Exploring a nanobody interface with TusB

The binder covers a surface of TusB where helices meet strands and loops, mixing hydrophobic side chains with polar and charged ones. This target is a sulfurtransferase complex subunit from a Candidatus Bathyarchaeota archaeon, and the binder is a nanobody of 118 residues. All structures and binding effects here come from computation, not measurement.

Target sequence: MLIILSKSPFVGDYASIFDMALRAVQKGEKVGVLHIHDSCTALTSDEYSKKLVDAGLNVYALKADCEARGLLKKIKKEVKIVDYQDWVKLVMDEYDRIVSWT

Starting nanobody: QVQLVETGGGLVQPGGSLKLSCAASGSSFRIYNMGWYRQAPGKQRELVATMDDYGSIKSEDSVKGRFTISRDNAKNTVYLQMNSLKPEDTAVYYCNALIYSGNYGVYWGQGTQVTVSS

Predicted structure:
Amino acid sequence: MLIILSKSPFVGDYASIFDMALRAVQKGEKVGVLHIHDSCTALTSDEYSKKLVDAGLNVYALKADCEARGLLKKIKKEVKIVDYQDWVKLVMDEYDRIVSWT
Amino acid sequence: QVQLVETGGGLVQPGGSLKLSCAASGSSFRIYNMGWYRQAPGKQRELVATMDDYGSIKSEDSVKGRFTISRDNAKNTVYLQMNSLKPEDTAVYYCNALIYSGNYGVYWGQGTQVTVSS
């Protein structure tokens, strides 16, 4: 399951997103979270980024959105920085289903 | 539902030019990335050039300086101006887009043949 998160999780119901992701991981499903738009700002939080990685989630951030916000140098190295070609591969090849959280 | 339609392919001599067009049509959608891939016989599909919603361009080194990607946002259309064409550019050219229309999806056109031969 690839969750595509566009709004900051600190503005919305992050607990529901995280609970859904954890339940999927516990069932043995591959889970990733792709941060686009304003959700990229959450990845400057060590606490947030570490919580996702420690839960066994693959953590992605769209390079273009991070660059537009001046975030690239502030994002933790555990976060996988992806371009649009990588995003296409995630949707087509890497994950079985896509969930948008907007 | 979103559809991508390519036009502008054909037969051209080495050193010639072609302009490809790809129009996205449908109800209520947003394009995040749009551009061109190509597939030659017996080869895997490869990136040619793409443009994102910031206007940033990515293109393969082999086409830099010869191919120019551009876009008309009012028409949801991307163009590929292909100059100084070589026999090695012979392929089916596919339009590709990353689009939100109720969910995020990857869309492909049916392809347009480009043949560069004397």

Residues are numbered sequentially along each chain, not by an antibody scheme. Every replacement is in the binder. Each candidate is built from and compared with the reference, the best design so far.

The first candidate is Y54E/L98H/Y100D. Binder Y54, in CDR2, rests on target A64, D65 and A68 and hydrogen-bonds to D65 and R69. In CDR3, L98 lies against target Y84 and W87, while Y100 grazes target S100 and T102. Is this a predicted improvement or a regression?

Result: A large regression, with no reliable pose. Acid near target D65 and a polar ring against the aromatics are plausible causes, but their effects cannot be separated.

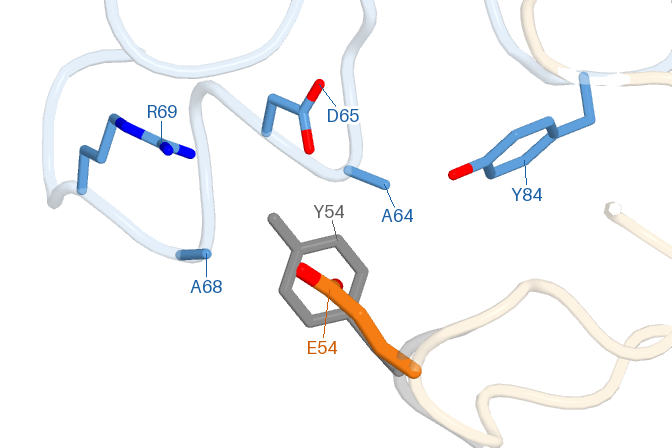
Y54E, overlaid on the earlier pose, near target A64, D65, A68, R69 and Y84, with the old side chain gray, the new one orange and target residues blue. In every panel, a dashed line is a polar contact in that particular model; the text follows the consensus of the predictions, so the two can differ.

Next comes D53F/Y104L. Binder D53, in CDR2, hydrogen-bonds to target Y84, and Y104, in CDR3, nestles among target I4, I36, W87 and S100. Does the pair raise, lower or preserve predicted binding?

Result: It lowers it, and the pose is uncertain. Phenylalanine cannot make the side-chain hydrogen bond, and leucine may underfill the tyrosine's space.

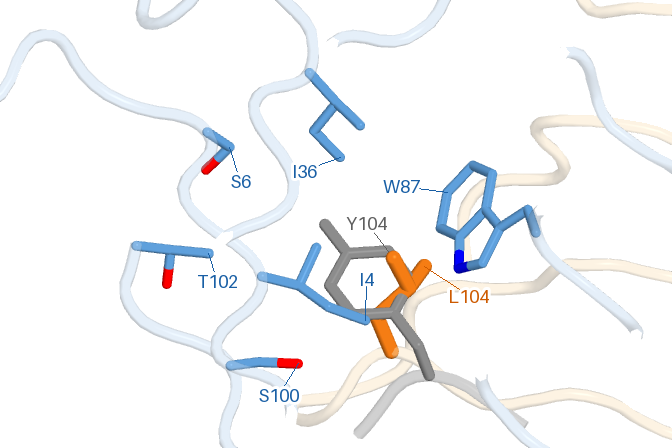
Y104L with target I4, I36, W87 and S100.

In R30K/N103F/Y104L, the same tyrosine changes along with CDR1's R30, which brushes target H37, and CDR3's N103, which hydrogen-bonds to target S100 and the backbone of target I98. Would the modelled grip loosen?

Result: Yes, greatly, and no dependable pose emerges. Losing both an aromatic contact and the polar links to the target strand may explain it.

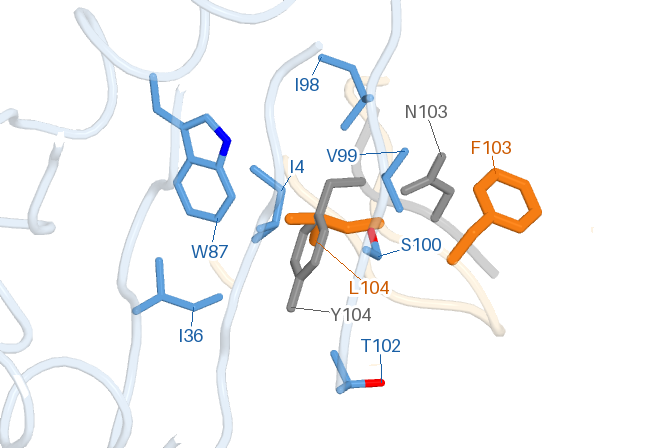
Y104L and N103F with target I4, I36, W87, I98 and S100.

Binder T50, in CDR2, hydrogen-bonds to target Q85. Is predicted binding impaired by T50N?

Result: No, it is about the same. Asparagine hardly reaches Q85, suggesting that this bond contributes little. The reference keeps T50.

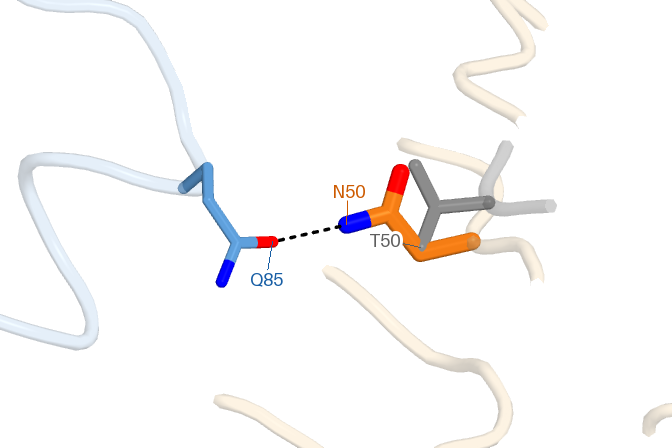
T50N beside target Q85.

N33L/D53R changes two neighbours of target Y84: binder N33, in CDR1, leans on it, and D53 hydrogen-bonds to it. Good idea or bad idea for predicted binding?

Result: Good idea; computed affinity rises sharply, and this becomes the reference. L33 still touches Y84, now joined by binder Y32. R53 hydrogen-bonds to target H37 and Y84 and forms a salt bridge with D65, although binder K58 loses a hydrogen bond to target Q85. Complementary charge probably helps, but leucine's share is unknown.

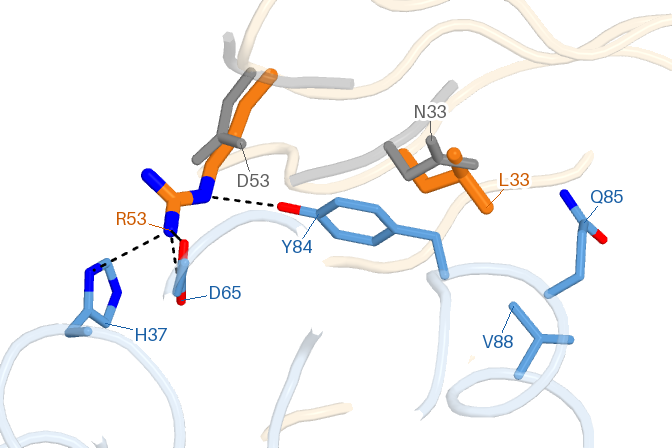
D53R and N33L with target H37, D65 and Y84.

Now consider Y32W/N103D. Binder Y32, in CDR1, hydrogen-bonds to target H37 and touches H37, Y84 and W87, while N103 bonds to target I98 and S100. Does the model show an improvement or a regression?

Result: A large regression, without a trustworthy pose. Tryptophan may crowd its site, or aspartate may fail because it cannot donate asparagine's hydrogen bonds.

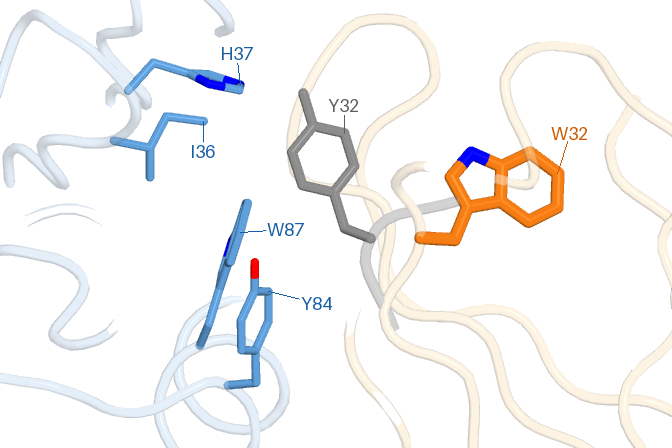
Y32W, overlaid on the earlier pose, near target H37, Y84 and W87.

Binder R53 engages target H37, D65 and Y84. Does R53L raise, lower or preserve computed affinity?

Result: It lowers it. Leucine only skims Y84, and binder Y32 loses contact with target H37 and W87. Arginine's polar network seems to matter in this setting.

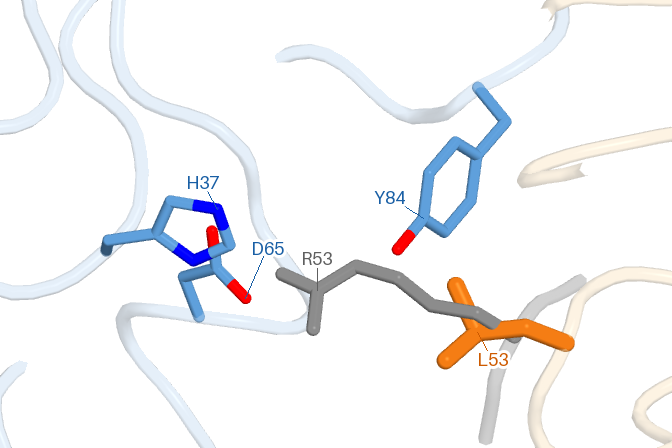
R53L with target H37, D65 and Y84.

Binder Y54 covers target A64 and A68 and hydrogen-bonds to D65. With Y54G, would the predicted grip loosen?

Result: Yes. Glycine makes no lasting contact, and the salt bridge from binder R53 to D65 disappears. The ring probably supplies useful cover for the small alanines.

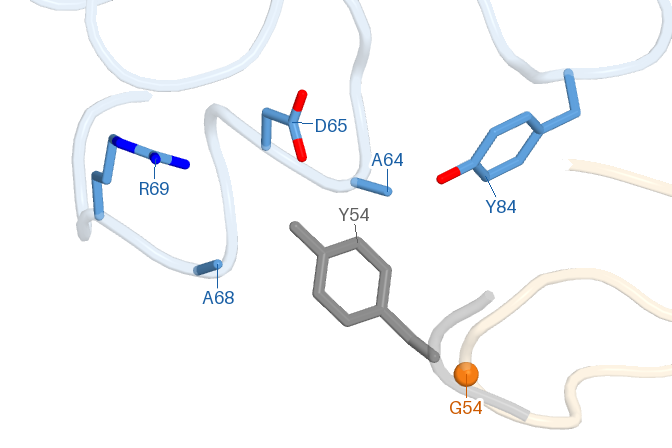
Y54G with target A64, D65, A68 and R69.

Binder V106, in CDR3, sits against the helical target residues V88, V91 and M92. Is modelled binding impaired by V106Y?

Result: Yes, severely. Tyrosine retains V88 and M92 but loses V91, suggesting that a compact side chain fits this hydrophobic patch better.

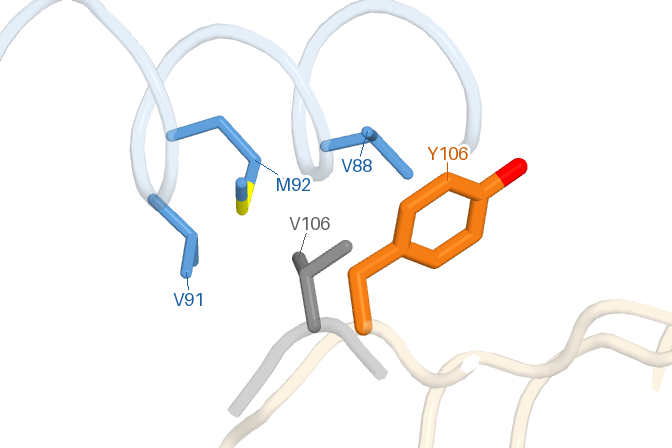
V106Y with target V88, V91 and M92.

R53H puts histidine where arginine links target H37, D65 and Y84. Good idea or bad idea, according to the model?

Result: Bad idea; predicted binding drops. H53 keeps only the Y84 hydrogen bond, and binder Y32 slips off target Y84 and W87. Histidine is shorter and usually neutral, which likely makes it a poor stand-in.

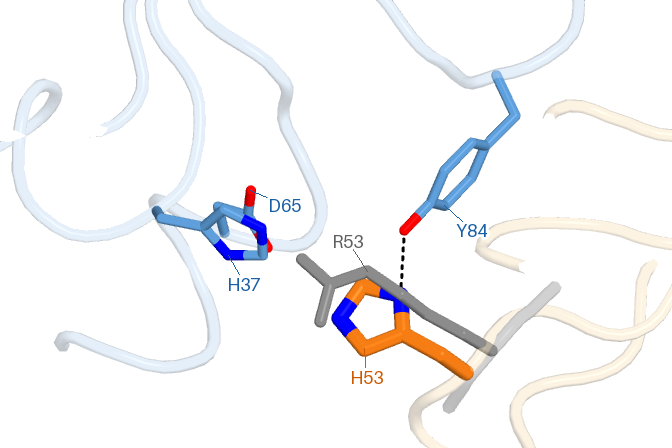
R53H with target H37, D65 and Y84.

Y32E puts an acid in place of the ring that contacts target H37, Y84 and W87. Is it a predicted improvement or a regression?

Result: An improvement, and the new reference. E32 hydrogen-bonds to both H37 and Y84 and still touches W87. Binder Y100 settles against target T102, and Y104 gains a backbone hydrogen bond with target S100. A flexible acceptor appears to suit this spot.

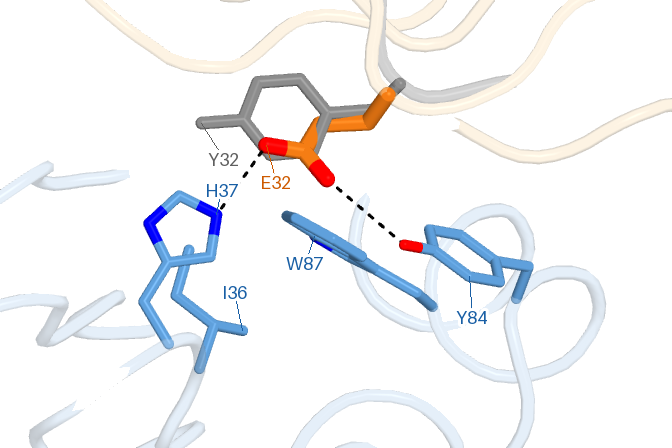
Y32E with target H37, Y84 and W87.

Y54H/L98R/V106R alters three binder contacts: Y54 with target A64, D65 and A68, L98 with W87, and V106 with V88, V91 and M92. Does it raise, lower or preserve expected binding?

Result: It lowers it drastically, leaving the pose unresolved. Burying two positive charges on hydrophobic surface is probably costly, though H54 may contribute too.

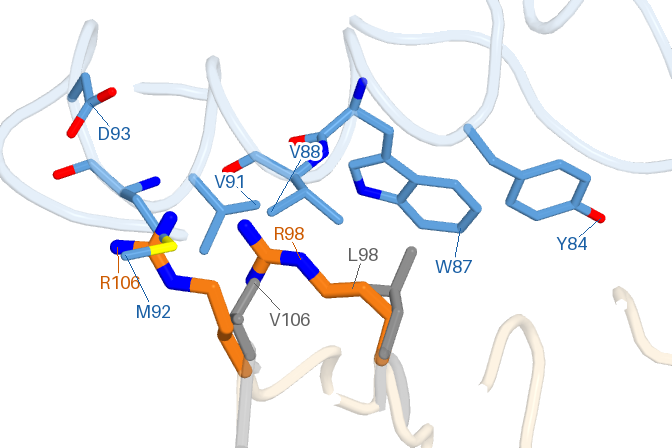
V106R and L98R, overlaid on the earlier pose, near target W87, V88, V91 and M92.

In L98I/Y104Q, the outgoing leucine touches target W87. The tyrosine touches target I4, I36, W87 and S100, with a backbone hydrogen bond to S100. Would the computed grip loosen?

Result: Yes, considerably. Binder I98 reaches target Y84, W87 and V88, but Q104 retains only S100. Binder Y100 moves onto target I4, S6 and I36, while hydrogen bonds to target Y84 and Q85 vanish. The missing ring is the likelier cause, though neither replacement is tested alone.

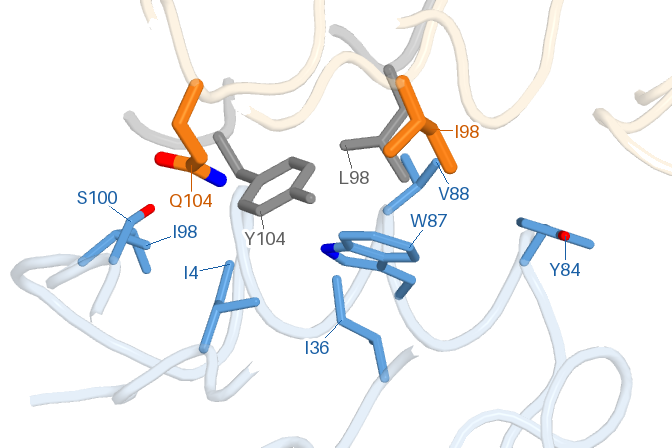
Y104Q and L98I with target I4, I36, Y84, W87, V88 and S100.

Y54D exchanges the ring over target A64 and A68, and its hydrogen bond to D65, for a short acid. Is predicted binding impaired?

Result: Yes. D54 finds no stable partner. As with glycine, the ring's cover is gone, and target D65 may also repel the acid.

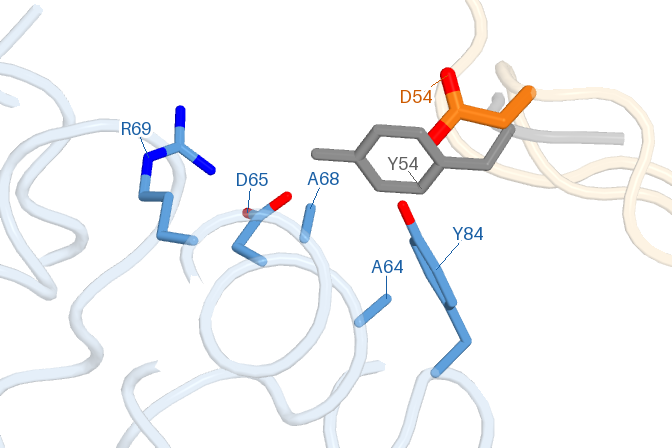
Y54D with target A64, D65, A68 and R69.

L98M changes the binder leucine resting on target W87. Good idea or bad idea for modelled binding?

Result: Neither; it holds about steady, so L98 stays. Methionine touches W87 and V88, suggesting room for a similar hydrophobic side chain.

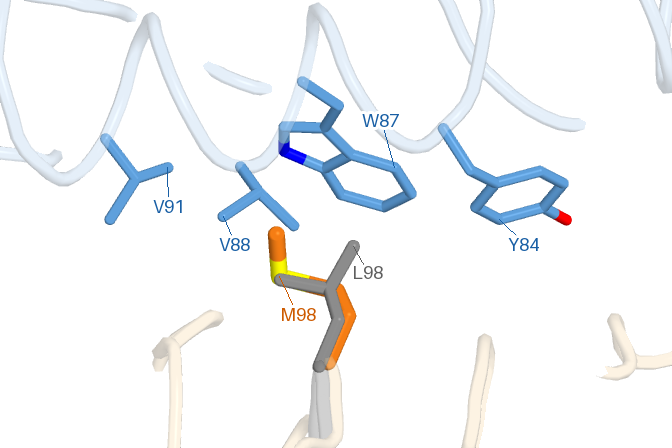
L98M with target Y84, W87 and V88.

Take L33H/T50D/R53P. Binder L33 touches target Y84, T50 hydrogen-bonds to Q85, and R53, in the current reference, merely rests against H37. Is this a predicted improvement or a regression?

Result: An improvement, and it is carried forward. H33 and P53 both lie against Y84, D50 keeps the Q85 bond, and binder Y54 regains a hydrogen bond to target R69. However, binder E32 loses its Y84 bond and sits near the like-charged target D65. With its salt bridge already absent, arginine may have little left to offer, and proline may stiffen the loop. The contacts do not clearly explain the gain, and no single replacement can claim it.

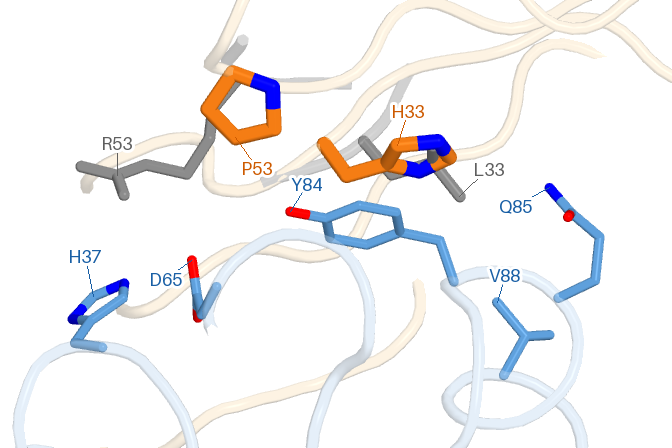
L33H and R53P with target H37, D65, Y84 and Q85.

This design is the best overall. It carries Y32E/N33H/T50D/D53P relative to the start and is predicted to bind far better, with a confidently modelled interface.

Final nanobody: QVQLVETGGGLVQPGGSLKLSCAASGSSFRIEHMGWYRQAPGKQRELVADMDPYGSIKSEDSVKGRFTISRDNAKNTVYLQMNSLKPEDTAVYYCNALIYSGNYGVYWGQGTQVTVSS

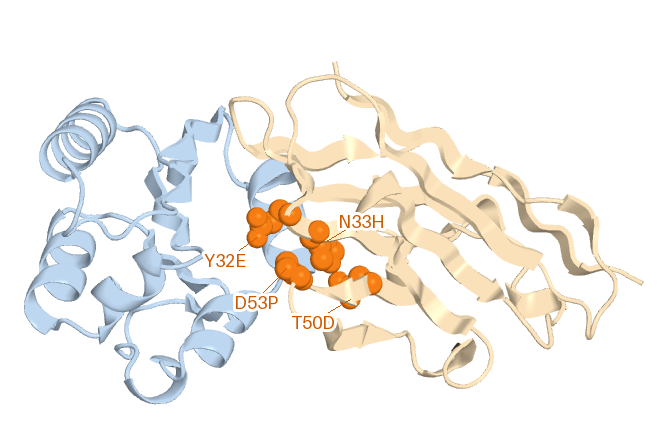
The final complex, with the target pale blue, the binder pale orange and side chains that differ from the start as orange spheres.

For this target, the predictions favor a largely hydrophobic CDR3 contact with polar bonds around it. On the binder, keep tyrosine at 104 against target I4, I36 and W87, compact valine at 106 against V88, V91 and M92, and leucine or methionine at 98 against W87. Asparagine at 103 suits the target strand, although it is only ever changed in combination.

In the other binder loops, the predictions favor tyrosine at 54 over target A64 and A68, and glutamate at 32 beside H37. Position 53 depends on its neighbours: arginine beats leucine and histidine while it bridges to target D65, yet proline works alongside binder H33 and D50. Position 50 tolerates several small polar residues. Avoid glycine or acid at 54 and a bulky ring at 106, and be wary of burying charge at 98 or 106 or removing the ring at 104.